The target is a DRTGG domain protein from Bacteria candidate phyla.

Target sequence: MNKFTVETVKNLIPCKECYVVEPERCVSSICASDLMSEVLIIAQKDGIIVTNLLNIQTIRTAEMVEASAIVFVRGKKPTKEMVELAKKSGISIYVTDKGMFETCGMLYEKGLSMLI

Starting nanobody, numbered sequentially along the chain: QVQLQESGGGLVQAGGSLRLSCAASGRTLDNYILGWFRQAPGTEREFVAAIVWSVGKTYYADSVKGRFTISIDKAKNTVYLQMNSLKPEDTAVYYCAAWGDGPNGEIIEYWGQGTQVTVSS

A model of the two together, with the target as the first chain:
Amino acid sequence: MNKFTVETVKNLIPCKECYVVEPERCVSSICASDLMSEVLIIAQKDGIIVTNLLNIQTIRTAEMVEASAIVFVRGKKPTKEMVELAKKSGISIYVTDKGMFETCGMLYEKGLSMLI
Amino acid sequence: QVQLQESGGGLVQAGGSLRLSCAASGRTLDNYILGWFRQAPGTEREFVAAIVWSVGKTYYADSVKGRFTISIDKAKNTVYLQMNSLKPEDTAVYYCAAWGDGPNGEIIEYWGQGTQVTVSS
């Protein structure tokens, strides 16, 4: 079984690192959604959240579900306030120019999926 | 608009219990998450507990897990926080919050004014 960590996921998609913490932290799943209520229901601990929602509450939702990292798609860059909250919460942030479908496809092809 | 009003705070001895209530008025909460945050003087507001209104799924901060229970009464449009085995470090202003997905793809959030909980030794 391939083991995914915060460090290895950045090598699976073309992305920029806005903030990286605990690069060896495990990554077990992906949750792709633009609805924070859905993220709270389906996201799993130590997962990656892939989203268009550039909002401070996205970071707080990630903290609540104990996500390892967030990937913002379509080149959306987090604000300084969002980066500071992620830092305090131990959550890594990546940005990719790719859209939601392509980003999820790349991650899925490498074996990262939603565990049910 | 959603308006949130907390009640139930007060002074309690360590080891004691309190139950906080948060009454919501205005729109329905079907797509909202309701929760409690707290803030002690000189600290940032920290997450305590949350519940997904529609399905009842709950989340707790590690510091309160096993001692606090969040619940809802949909008929009264109210969320509760039962706090047991209270410790002096639980002393804070407790805020009720509601957040959810807005009609235009935005995130909408509402906050109450807070209720003081003081736990004495």

All structures and binding effects described here are computational predictions, not measurements.

The first variant is Y59R/G105M. In CDR2, Y59 rests against target L40 and hydrogen-bonds to its backbone, while G105 in CDR3 only grazes target L53. Set against the starting design, the variant is predicted to bind better, and it becomes the template. R59 keeps the L40 contacts and reaches target V65 and the backbone of A43. M105 lies against target D34, N52 and L53, although binder D101 loses its hydrogen bonds to the target. Methionine plausibly fills space that glycine leaves empty, but either mutation could account for the gain.

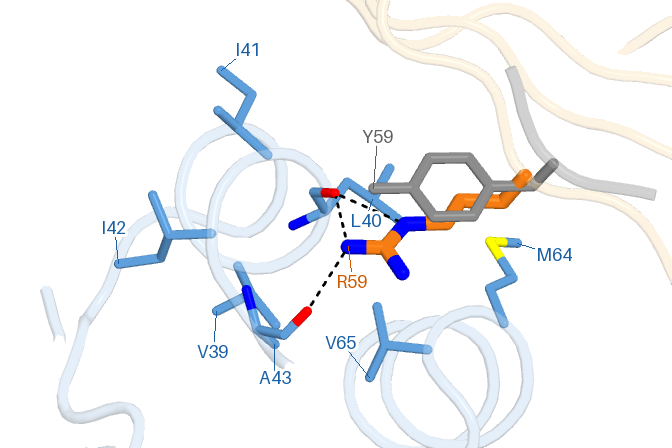
Y59R near target L40, A43 and V65, with the old side chain gray, the new one orange and target residues blue. Throughout, dashed lines are the polar contacts of just the one model drawn; a bond that most other predictions lack is treated as absent in the text.

Next is V55F/E109T. V55 in CDR2 touches target I41, and E109 in CDR3 hydrogen-bonds to target Q57. Per the model, the pair sharply lowers affinity, and the template stays. No reliable binding pose emerges, so contacts cannot explain the result. Phenylalanine may be too large beside I41, or threonine too short to reach Q57.

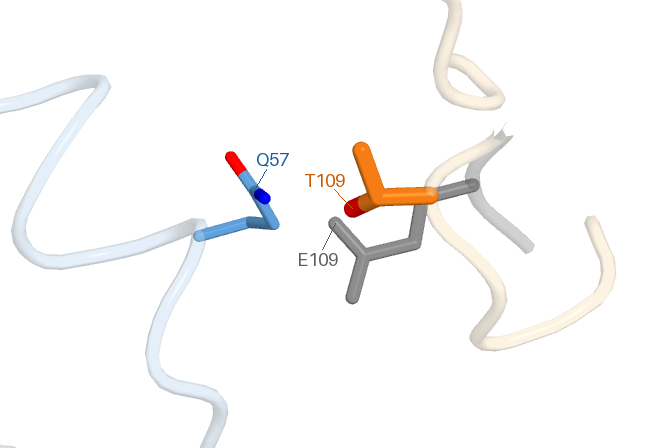
E109T near target Q57, with the variant laid onto the template's pose.

R59F/W99L replaces the arginine that contacts target L40, A43 and V65, and the CDR3 tryptophan lying against target Q57 and M64. The variant is predicted to bind much tighter than the template and takes its place. F59 gives up the backbone hydrogen bonds but covers target L40, M64 and V65, and L99 settles against target M36. Binder K57 now hydrogen-bonds to the backbone of target L40 and I41, and D101 to that of M36. A nonpolar ring and a compact aliphatic side chain likely suit this methionine-rich surface, though their contributions are not separated.

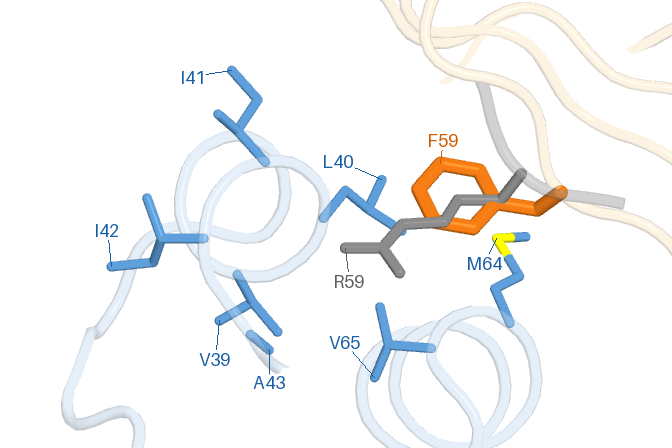
R59F among target L40, A43, M64 and V65.

F59Y/M105G restores two starting residues. In the template, F59 covers target L40, M64 and V65, and M105 meets target D34 and N52. The predicted outcome is a large loss of affinity, so neither mutation is kept. Y59 retains the ring's contacts and adds a hydrogen bond to the L40 backbone, whereas G105 scarcely reaches target L53. The missing methionine is the more visible cause, but partly burying a hydroxyl could also be costly.

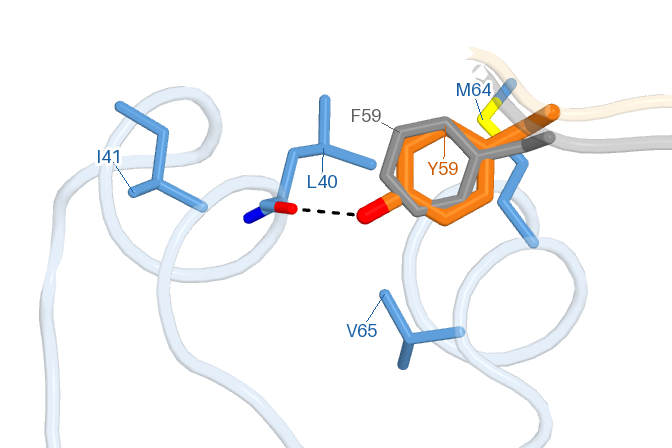
F59Y beside target L40, M64 and V65.

D101L/M105P alters CDR3. D101 sits against target L35 and M36 and hydrogen-bonds to the backbone of M36 and S37 and to the S37 side chain; M105 touches target D34 and N52. Compared with the template, modelled binding is far inferior, and the variant is dropped. The pose shifts: L101 lies on target S37 and L40, and the P105 backbone hydrogen-bonds to target N55. A new salt bridge between binder E109 and target R60 does not compensate. Leucine cannot accept the aspartate's hydrogen bonds, which may help position the loop, and proline may also distort it.

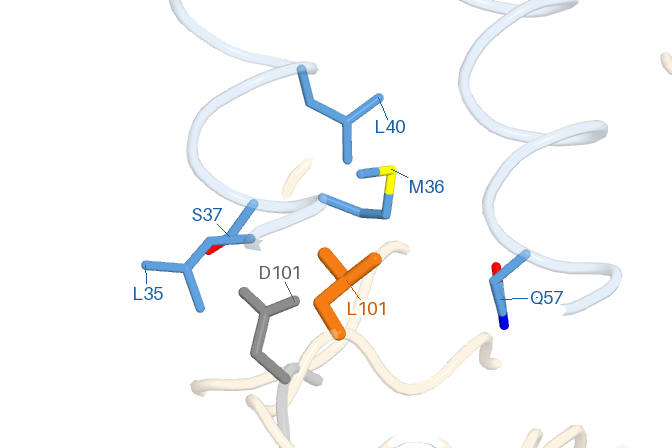
D101L near target L35, M36, S37 and L40.

In V52A/I107F, the residues replaced are CDR2 V52, which touches target I41, and CDR3 I107, which nestles among target M36, L53, N55 and Q57. The model predicts a steep drop in affinity, leaving the template unchanged. The variant has no dependable pose. Alanine may leave a gap, and a ring at 107 may crowd its neighbours, but both ideas are inferences.

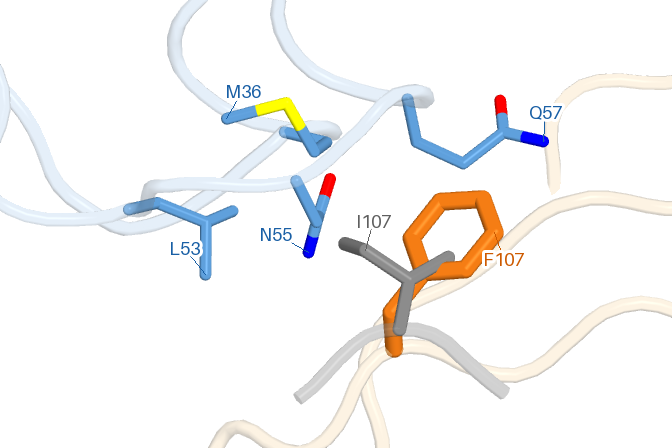
I107F with target M36, L53, N55 and Q57.

V52I is a single mutation of the valine beside target I41. In the prediction, this variant binds tighter than the template, and it is carried forward. I52 contacts target L40 instead of I41. The added methylene probably improves the fit to this hydrophobic patch while preserving valine's branched shape.

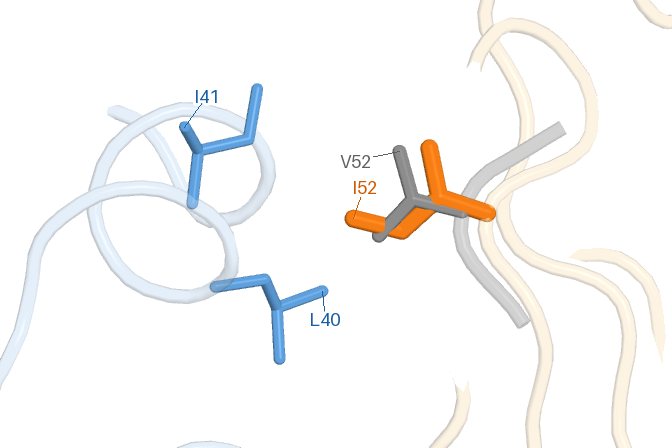
V52I beside target L40 and I41.

I52F/I107V enlarges the residue on target L40 and shortens the one among target M36, L53, N55 and Q57. The computed result is a loss of affinity, and both isoleucines stay. F52 lies on target S37 and I41 rather than L40, and V107 no longer reaches N55. Either a displaced ring or a less completely filled site could be responsible.

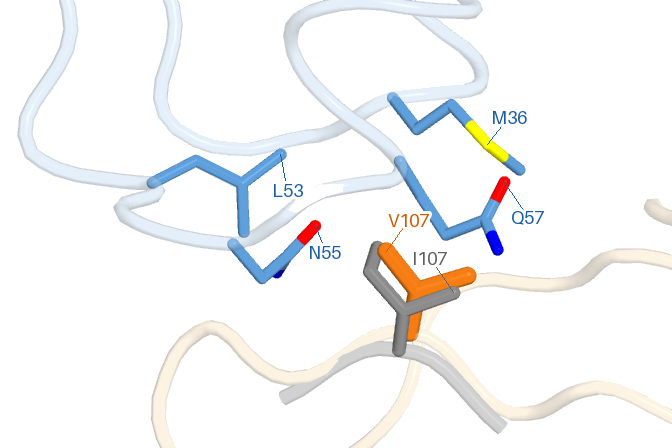
I107V with target M36, L53, N55 and Q57.

I107L alone changes the branching of the side chain that meets target M36, L53, N55 and Q57. Against the template, its predicted binding is far inferior, so it is rejected. L107 touches the same residues, but binder L99 loses contact with target M36. Since leucine and isoleucine are isomers, shape is the likely issue: I107 may both fit the target and support its neighbour at 99.

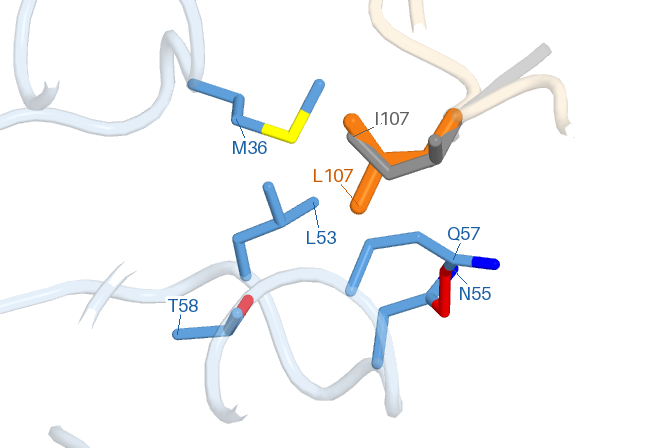
I107L among target M36, L53, N55, Q57 and T58.

A50L/G100D enlarges two small residues. A50 in CDR2 touches target M64, and G100 in CDR3 just brushes target M36. According to the model, affinity falls greatly, and the template holds. L50 still meets M64, while D100 finds no lasting partner. Binder F47 loses target E63, and the salt bridge between binder K65 and target E66 disappears. The extra bulk may push the framework away, or the loop may need glycine's flexibility.

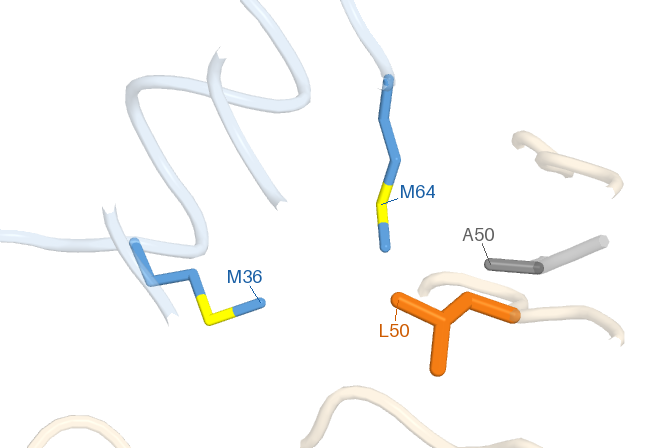
A50L near target M36 and M64.

I33V/L99Y changes CDR1 I33, which rests on target L40, and L99, which rests on target M36. The variant is expected to bind much more weakly than the template and is set aside. V33 keeps L40, and Y99 touches both M36 and target Q57, while binder E109 no longer packs against Q57. Tyrosine may intrude on that region, as the earlier tryptophan perhaps did, though the shorter valine could contribute.

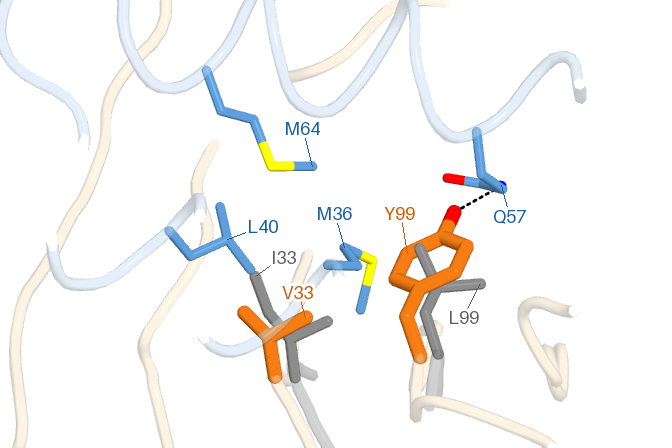
L99Y and I33V near target M36, L40, Q57 and M64.

F59N/L99A trims the side chains covering target L40 and M64 (F59) and target M36 (L99). The prediction is a major loss of affinity, and the template is retained. The model cannot place this variant with confidence. Removing so much nonpolar surface plausibly leaves too little to cover the target's hydrophobic patch.

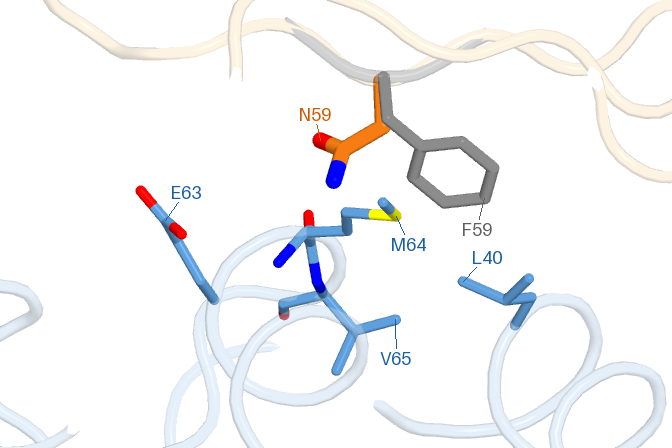
F59N near target L40, E63, M64 and V65, with the variant laid onto the template's pose.

L99E/I107N puts polar groups in place of two residues that share target M36, with I107 also touching target L53, N55 and Q57. Measured against the template in the model, binding is far poorer, and the variant is discarded. No trustworthy pose is found. Burying a carboxylate and an amide against methionine would likely cost hydration with little in return.

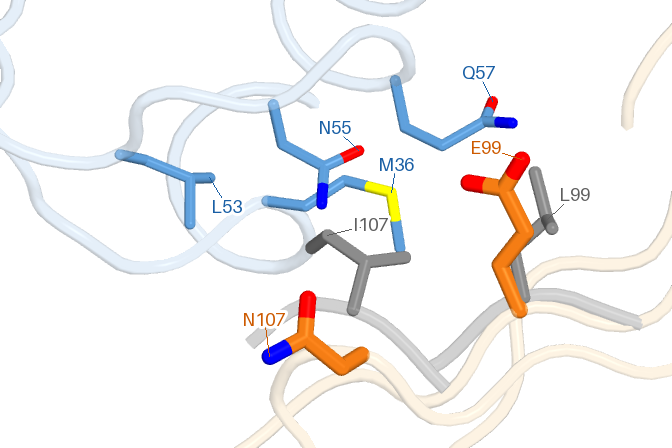
I107N and L99E near target M36, L53, N55 and Q57, with the variant laid onto the template's pose.

N104G/M105G removes two adjacent CDR3 side chains. N104 has no persistent target contact, and M105 lies against target D34 and N52. Per the model, the change lowers affinity, so the template stands. G104 is likewise unengaged, and G105 only skims target L53. Losing the methionine's packing is the simplest explanation and agrees with F59Y/M105G, although consecutive glycines may also loosen the loop.

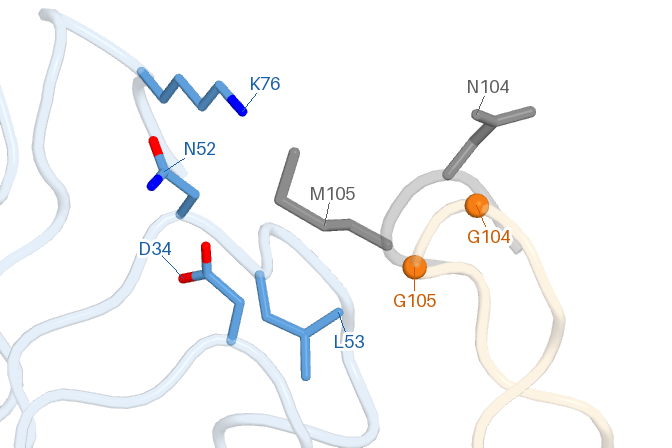
M105G and N104G near target D34, N52, L53 and K76.

I52Y/L99H puts rings in place of I52, on target L40, and L99, on target M36. The variant is predicted to bind far more weakly than the template and is not adopted. Y52 lies on target S37 and I41, as F52 did, and H99 meets target Q57 instead of M36. Both rings miss the hydrophobic partners of the residues they replace, which probably matters more than the new contact between binder I33 and target M64.

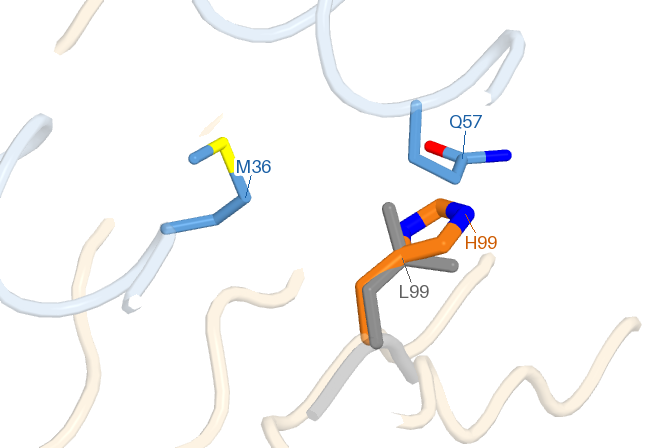
L99H near target M36 and Q57.

F59A/D101Y replaces the ring on target L40 and M64 and the aspartate that hydrogen-bonds to target M36 and S37. The computed outcome is a large loss of affinity, and the template is unchanged. There is no credible pose to inspect. Alanine presumably uncovers the hydrophobic patch, and tyrosine is unlikely to reproduce the compact hydrogen bonding of a carboxylate.

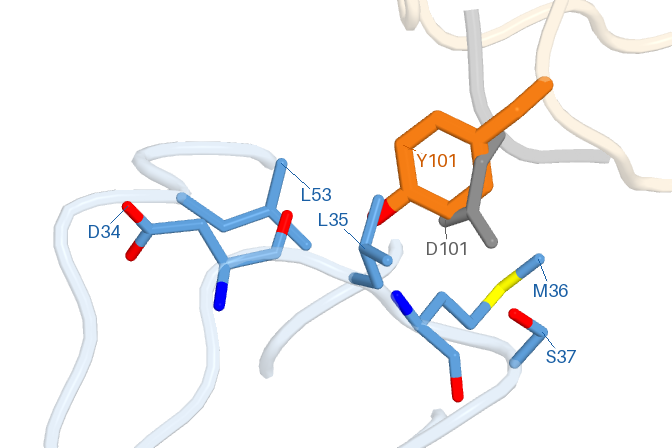
D101Y near target D34, L35, M36, S37 and L53, with the variant laid onto the template's pose.

The best design overall carries V52I/Y59F/W99L/G105M. It is predicted to bind far better than the starting nanobody, with a confidently modelled interface.

Final sequence: QVQLQESGGGLVQAGGSLRLSCAASGRTLDNYILGWFRQAPGTEREFVAAIIWSVGKTFYADSVKGRFTISIDKAKNTVYLQMNSLKPEDTAVYYCAALGDGPNMEIIEYWGQGTQVTVSS

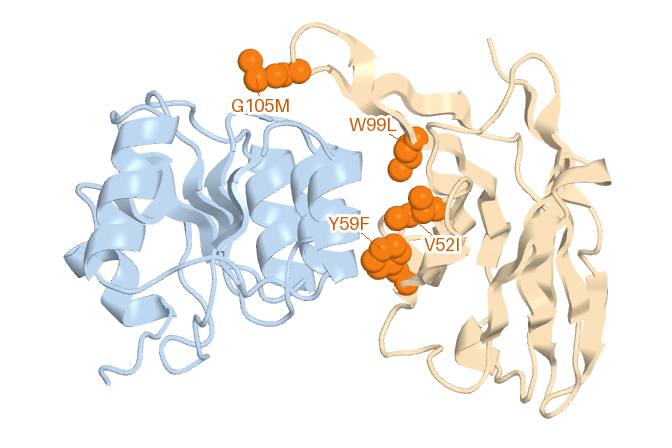
The final complex, with the target pale blue, the binder pale orange and the side chains that differ from the start as orange spheres.

The predictions favor closely fitted nonpolar side chains over target M36, L40 and M64. On the binder, I33 and I52 meet L40, F59 spans L40 and M64, F47 and a small A50 adjoin M64, and L99 and I107 share M36. The clearest evidence comes from the single mutations: isoleucine is preferred to valine at 52 and strongly preferred to leucine at 107. The other preferences rest on paired mutations and are less certain. They include a long M105 reaching target D34 and N52, and D101 hydrogen-bonding to target M36 and S37. The favored design also keeps polar links from binder K57 to the backbone of target L40 and I41, from E109 to target Q57, and from K65 to target E66.

The models argue against rings at binder positions 52, 99 and 107, polar residues at 99 and 107, small residues at 59 and 105, added bulk at 50 and 100, and replacing D101. Even a side chain that keeps every contact can lower predicted affinity if its shape disturbs a neighbour.